Side-chain changes in a minibinder against an archaeal DNA repair methyltransferase

The target is an archaeal methylated-DNA--[protein]-cysteine S-methyltransferase, a protein that repairs DNA by transferring a methyl group from a damaged base to one of its own cysteines.

Target sequence: MQKIFSYLGFEVLVRFSKGRLVRVELTGRRSNATELPDFKPGLSTFGHFDSSVMKAAMKIPVGRVTTYMALADAAGRQKAARAAGNVMAKNPYAIVVPCHRVIRSDLSLGGYFYGTEIKRGLLEGEGVKFKGDKVEKEFVIEIHG

Starting binder, a helical miniprotein of 63 residues: MIDKEELIKLLEKRGFDGFKEIIKELRKSKKDTLSKEEIIKLFKKQYGEELSDISVEFLLKQL

The predicted pose of the binder on its target:
Amino acid sequence: MQKIFSYLGFEVLVRFSKGRLVRVELTGRRSNATELPDFKPGLSTFGHFDSSVMKAAMKIPVGRVTTYMALADAAGRQKAARAAGNVMAKNPYAIVVPCHRVIRSDLSLGGYFYGTEIKRGLLEGEGVKFKGDKVEKEFVIEIHG
Amino acid sequence: MIDKEELIKLLEKRGFDGFKEIIKELRKSKKDTLSKEEIIKLFKKQYGEELSDISVEFLLKQL
Repeated sequence: MQKIFSYLGFEVLVRFSKGRLVRVELTGRRSNATELPDFKPGLSTFGHFDSSVMKAAMKIPVGRVTTYMALADAAGRQKAARAAGNVMAKNPYAIVVPCHRVIRSDLSLGGYFYGTEIKRGLLEGEGVKFKGDKVEKEFVIEIHG
Repeated sequence: MIDKEELIKLLEKRGFDGFKEIIKELRKSKKDTLSKEEIIKLFKKQYGEELSDISVEFLLKQL
């Protein structure tokens, strides 16, 4: 089963299988559909580190960001920014697991499956401010595991 | 039909590490072009079968 929602004017496709959330995606379209509910992903099918990274990312509040290094730290692996980045790159639950709120240590956005323009648009819609192409540092927080 | 080298260039310009394995698989292919369906299969192999065709189609529209 799938449903269409909106998040900050972006169209969001949500897919369910046997009553479980299995995917959340941006379609690239604008939408005025019902705002995306606060769905809870089942993370038990992931390895320990991957689920720990996703859980840590879910603690990043709207209007804040963290770095891949801080995310890895929170997930229990110091100096493992690349590993945390790989988990975020394969995140099946856009928005719900907020990989768009994870940025590089130099405060540049880094990559995003849907493109950096959408990543920036999501962050700006959440109230994050930029100086040029970089997030202003007062929006950066640490997350605890 | 989609030109393999143009797709590789698009993915490389995105600078997204999640595309590195897709680019590697594209470079192994001897085909000069791929169908949309072949490209969707490559993405589903890496991102899972629940990945919608719409996410890949959105990417491909940027060619």

The site on the target spans strands carrying Arg15, Arg23 and Glu25, the loop from Thr27 to Arg29, the loop from Gly111 to Gly115, and helical residues including Arg82, Ala89, Lys90 and Ile118. All structures and outcomes here are computed rather than measured. Each variant makes one change to the parent, meaning the best binder so far.

We begin with L51H, in the binder loop between helices 3 and 4, where Leu51 rests against the target's Arg23. With L51H in place, the binder is predicted to fall far short of the parent. Histidine touches target Arg23 and Phe113, but despite gains elsewhere, the backbone hydrogen bonds from binder Tyr47 to target Arg23 and from binder Glu50 to target Arg15 disappear. The polar ring probably unsettles the loop.

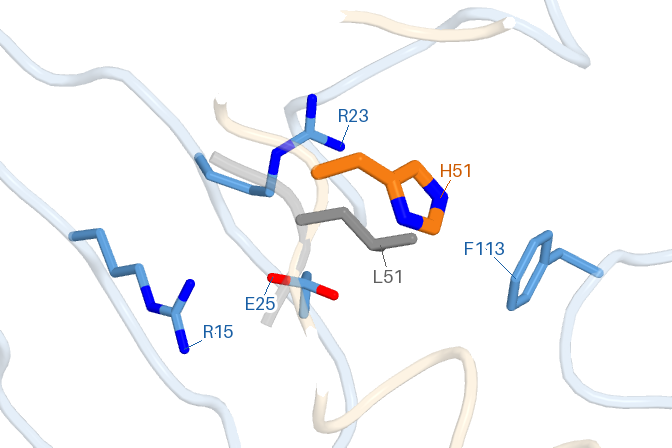
L51H beside target Arg15, Arg23, Glu25 and Phe113, with the old side chain gray, the new one orange and target residues blue. The close-ups each come from a single predicted structure, whose polar contacts are dashed; the discussion ignores those that don't recur across predictions.

Y47D changes a tyrosine in helix 3 that lies against target Lys90 and Phe113 and makes a backbone hydrogen bond to Arg23. Predicted affinity drops sharply. The variant has no reliable placement on the target, so its contacts cannot be read. Trading a broad ring for a small charged group plausibly removes packing that the site needs.

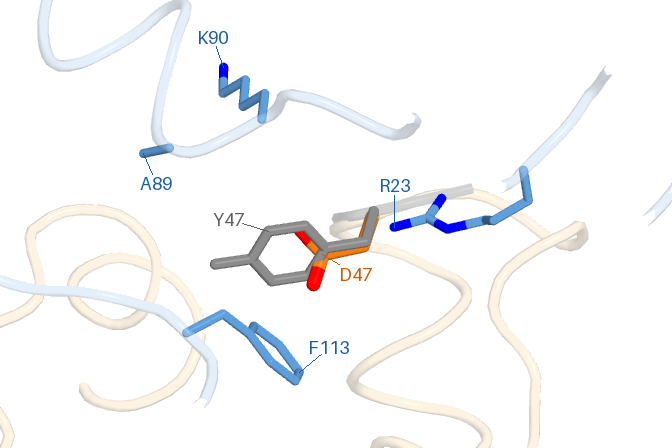
Y47D with target Arg23, Ala89, Lys90 and Phe113.

F43M, also in helix 3, replaces a ring that contacts target Phe113. The modelled binder is likely looser than the parent. Methionine finds no lasting contact with the target, and binder Tyr47 loses touch with target Lys90. A flexible hydrophobic chain seems an incomplete substitute for a flat, rigid ring.

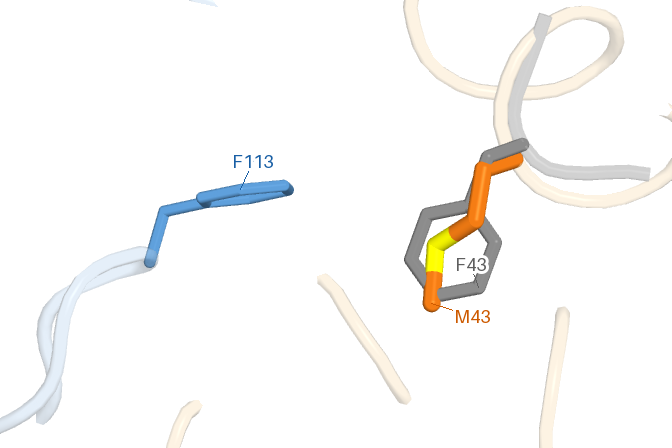
F43M with target Phe113.

L51Q puts an amide in place of the leucine beside target Arg23. In the prediction, the target is engaged far less well than by the parent. Glutamine hydrogen bonds to that arginine, while binder Tyr47 leaves target Lys90. Arginine has a hydrocarbon stem as well as a charged tip, and a new hydrogen bond apparently cannot replace nonpolar packing here.

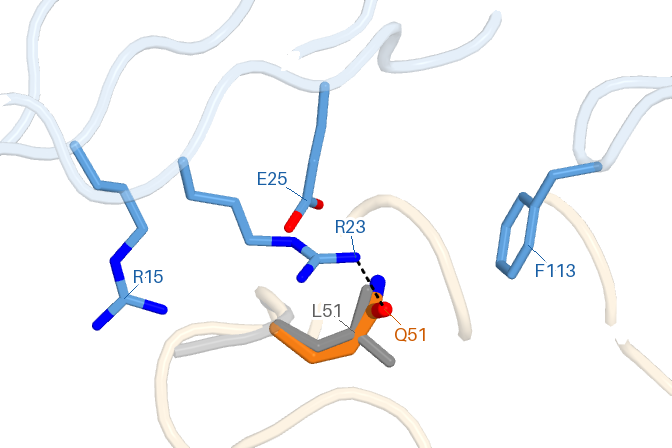
L51Q with target Arg15, Arg23, Glu25 and Phe113.

Y47A removes the binder ring that meets target Lys90 and Phe113. When it is introduced, the computed complex is much weaker. Alanine keeps the backbone hydrogen bond to target Arg23 but none of the packing, which suggests that the side chain matters in its own right.

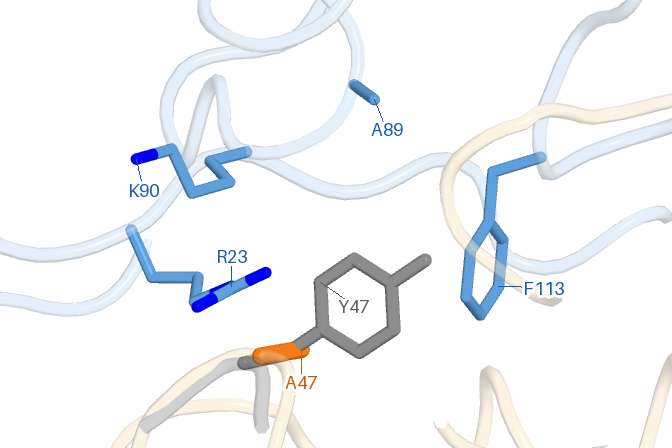
Y47A with target Arg23, Ala89, Lys90 and Phe113.

F43A cuts the binder's Phe43, a neighbor of target Phe113, back to a methyl group. This variant is predicted to underperform the parent by a wide margin. Alanine makes no stable target contact, and binder Tyr47 again loses target Lys90. A new salt bridge from binder Glu50 to target Arg15 does not compensate. The order of phenylalanine, then methionine, then alanine suggests that hydrophobic bulk supports this patch.

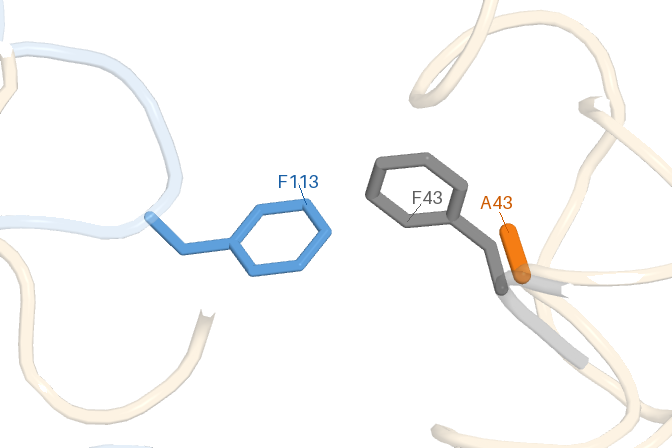
F43A with target Phe113.

R14F alters helix 1, where the binder's Arg14 hydrogen bonds to the backbone of target Phe113 and lies against Gly115. Expected affinity falls steeply, and no dependable bound arrangement emerges. A phenylalanine side chain cannot donate a hydrogen bond, so the change may remove an anchor to the target loop.

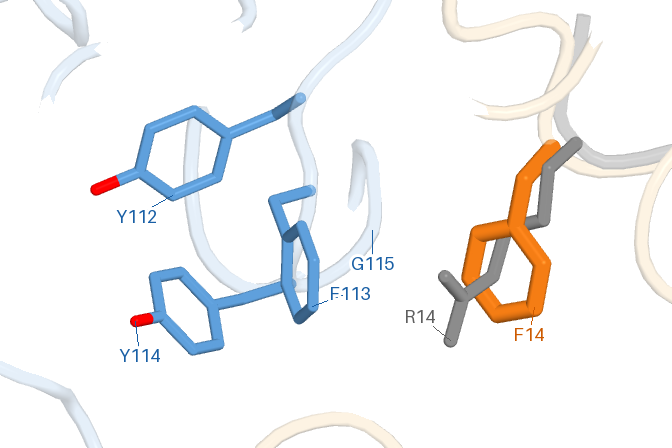
R14F laid onto the parent's pose, with target Tyr112, Phe113, Tyr114 and Gly115.

Y47F takes only the hydroxyl from the ring that touches target Lys90 and Phe113. The modelled binder is likely tighter than the parent. Phe47 keeps the contact with target Phe113 and the backbone bond to Arg23 but gives up Lys90, and binder Glu50 gains a salt bridge to target Arg15. Considering the aspartate and alanine results, the ring appears to be the useful part, while the hydroxyl may be costly to bury. Y47F is carried forward.

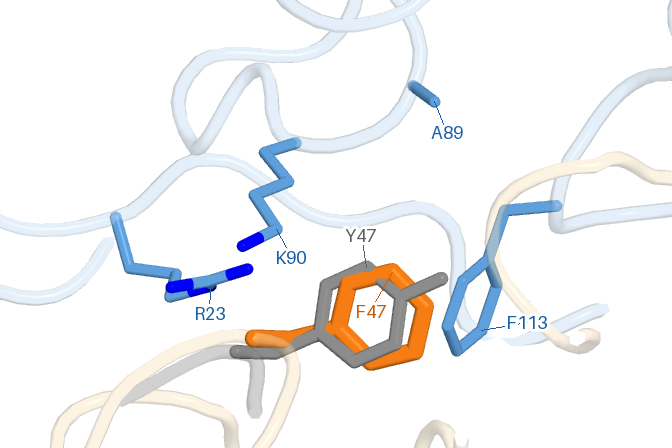
Y47F with target Arg23, Ala89, Lys90 and Phe113.

E50R reverses a charge in the binder loop. Glu50 touches target Val22 and holds Arg15 through both a salt bridge and a backbone hydrogen bond. The target is predicted to be engaged far worse than by the parent. Arg50 instead meets target Pro92 and makes a backbone bond to Arg23, which loses its contacts with binder Phe47 and Leu51. Repulsion from the target's arginines may rearrange the loop.

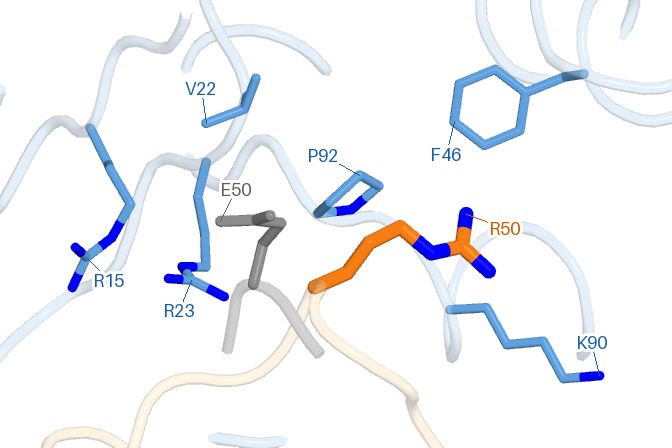
E50R with target Arg15, Val22, Arg23, Phe46, Lys90 and Pro92.

E50Y replaces the same glutamate, the partner of target Arg15, with a neutral ring. The computed complex is about as tight as before, so the parent stays. Tyrosine retains the backbone bond to target Arg15, hydrogen bonds to Ser17, and lies along Ser17, Val22 and Arg23. Either these contacts offset the missing salt bridge, or the bridge contributes little.

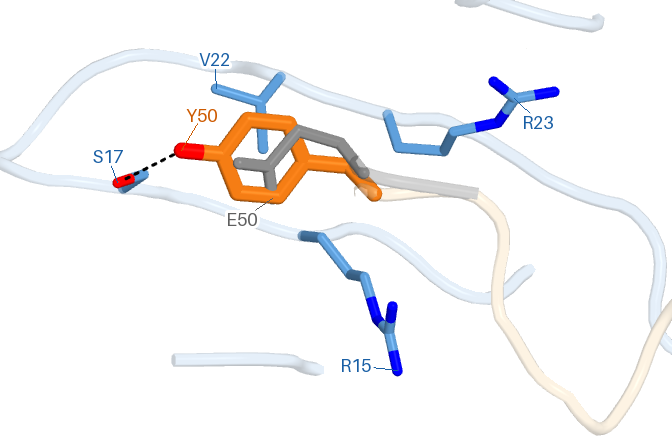
E50Y with target Arg15, Ser17, Val22 and Arg23.

L51D puts a negative charge where leucine leans on target Arg23. With it in place, the binder is predicted to do far worse than the parent, and its position on the target is uncertain. Although aspartate can pair with arginine, this result joins those for histidine and glutamine in suggesting a need for nonpolar surface.

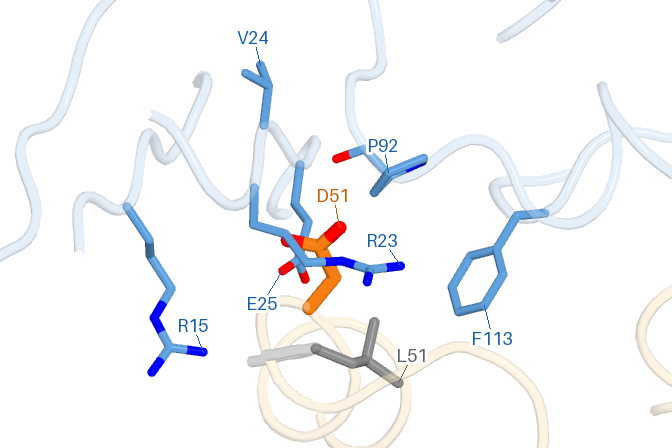
L51D laid onto the parent's pose, with target Arg15, Arg23, Val24, Glu25, Pro92 and Phe113.

L51I swaps that leucine beside target Arg23 for its isomer. Predicted affinity goes down, though less than with the polar replacements. Isoleucine touches target Arg23 and also Phe113, so the contacts alone do not explain the loss. Branching closer to the backbone may fit this loop less well.

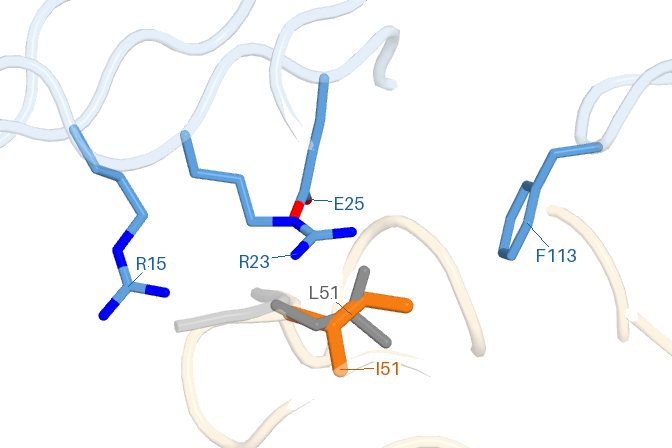
L51I with target Arg15, Arg23, Glu25 and Phe113.

L59A shortens a leucine in helix 4 that has no consistent contact with the target. The modelled binder is likely tighter than the parent. Ala59 and binder Leu51 now both reach target Phe113. Binder Ser55 leaves that ring and trades its hydrogen bond to target Glu25 for one to the backbone of Leu26, while still touching Glu25. The salt bridge from binder Glu50 is lost. The smaller side chain probably lets the helix settle closer to the target. L59A joins Y47F in the parent.

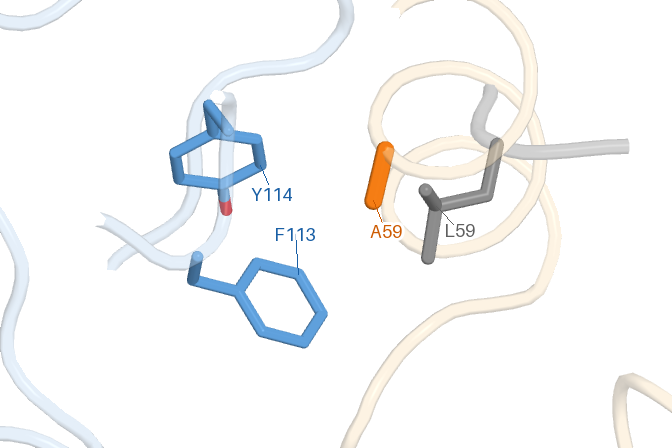
L59A with target Phe113 and Tyr114.

K20F, in helix 2, replaces a lysine that sits near another positive charge, target Arg82. In the prediction, the target is engaged about as well as by the parent, and the change is not kept. Phenylalanine removes the like-charge pairing but makes no persistent contact, suggesting that the repulsion costs little.

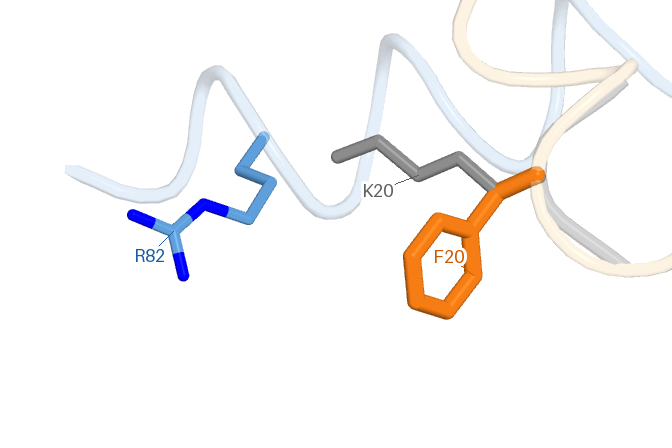
K20F with target Arg82.

F16I changes the loop after helix 1, where the binder's Phe16 nestles against target Ala89, Gly111, Tyr112 and Phe113. The computed complex is much weaker. Isoleucine reaches only Gly111 and Tyr112, and binder Ser55 switches a hydrogen bond from target Tyr114 to Glu25. The full ring seems necessary to span the target's helix and loop.

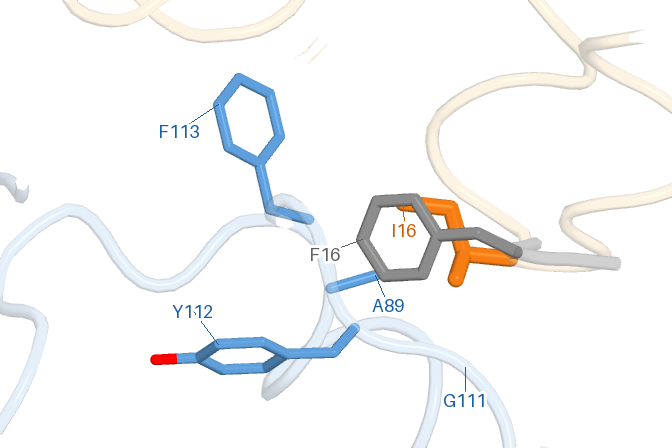
F16I with target Ala89, Gly111, Tyr112 and Phe113.

E50R now comes on the parent carrying L59A, in which Glu50 makes only its backbone bond to target Arg15. The variant is predicted to underperform this parent. Arginine keeps that bond, hydrogen bonds to target Ser17 and touches Val22, so lost contacts do not account for the result. Positive charge near the target's arginines remains a plausible cost, perhaps milder this time because the loop keeps its backbone bonds.

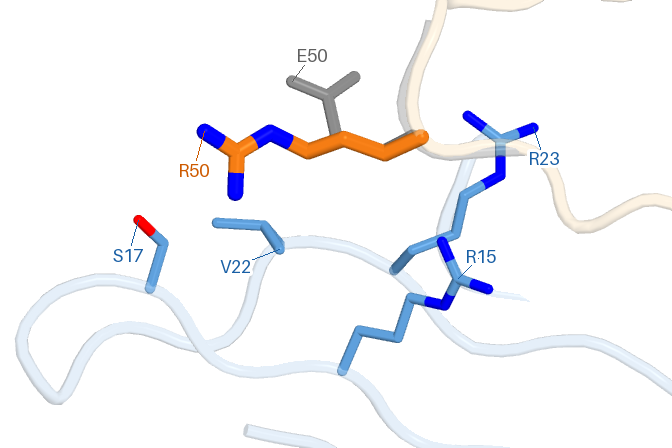
E50R with target Arg15, Ser17, Val22 and Arg23.

Q46F replaces a glutamine in helix 3 that only grazes target Lys90. Expected affinity is essentially unchanged, and the parent stays. That lysine gains a backbone hydrogen bond with the binder's Phe46, a salt bridge with its Glu21 and contact with its Phe47. As Y47F also suggests, holding target Lys90 seems to be worth little.

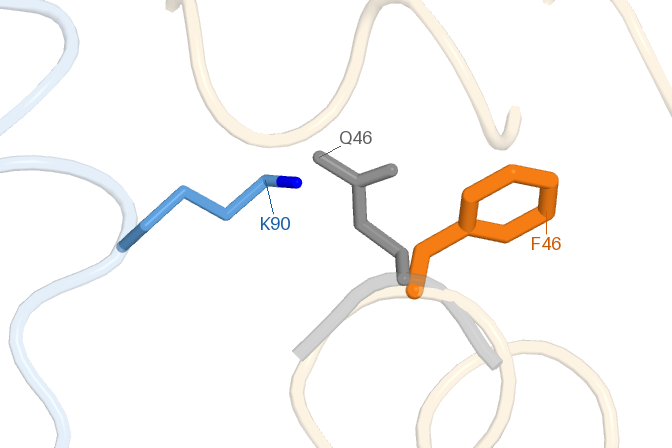
Q46F with target Lys90.

F16K puts a flexible, charged chain in place of the ring that meets target Ala89, Gly111, Tyr112 and Phe113. The modelled binder is likely far looser than the parent. Lysine makes no sustained contact with the target. Together with the isoleucine result, this points to a need for a broad aromatic surface.

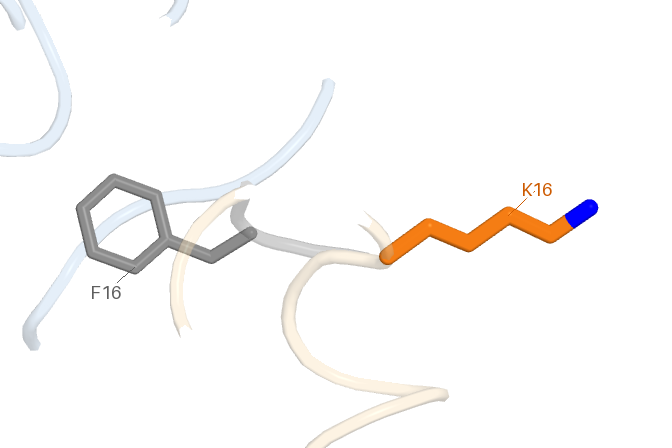
F16K, with the parent binder laid onto the variant's pose and no target residue drawn.

The best design overall carries Y47F/L59A and is predicted to bind far better than the starting binder, with a well-defined modelled interface.

Final sequence: MIDKEELIKLLEKRGFDGFKEIIKELRKSKKDTLSKEEIIKLFKKQFGEELSDISVEFALKQL

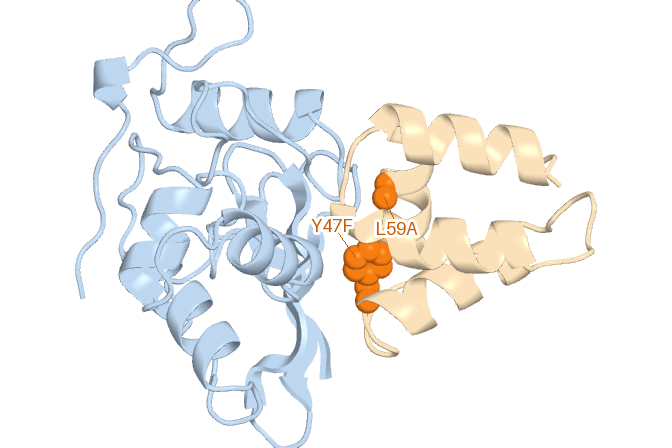
The whole final complex, with the target pale blue, the binder pale orange and the side chains changed by Y47F/L59A as orange spheres.

The predictions favor a binder that surrounds the target's Phe113 with closely fitting nonpolar side chains. That means phenylalanine at binder positions 16, 43 and 47, leucine at 51, and a small residue such as alanine at 59. Binder Phe19 also joins this cluster, and Phe58 lies against target Tyr114, Ile118 and the stretch from Leu26 to Gly28, although neither position is varied here.

Around this core, the favored design keeps hydrogen bonds from binder Arg14 to the backbone of target Phe113, from the binder backbone at 47 and 50 to target Arg23 and Arg15, and from binder Ser52 to target Glu25. Binder positions 20, 46 and 50 accept an aromatic residue without predicted gain. The predictions argue against replacing the core rings with nonaromatic residues, putting a polar or beta-branched side chain at 51, exchanging Arg14 for a nonpolar ring, or bringing positive charge to position 50 beside the target's arginines.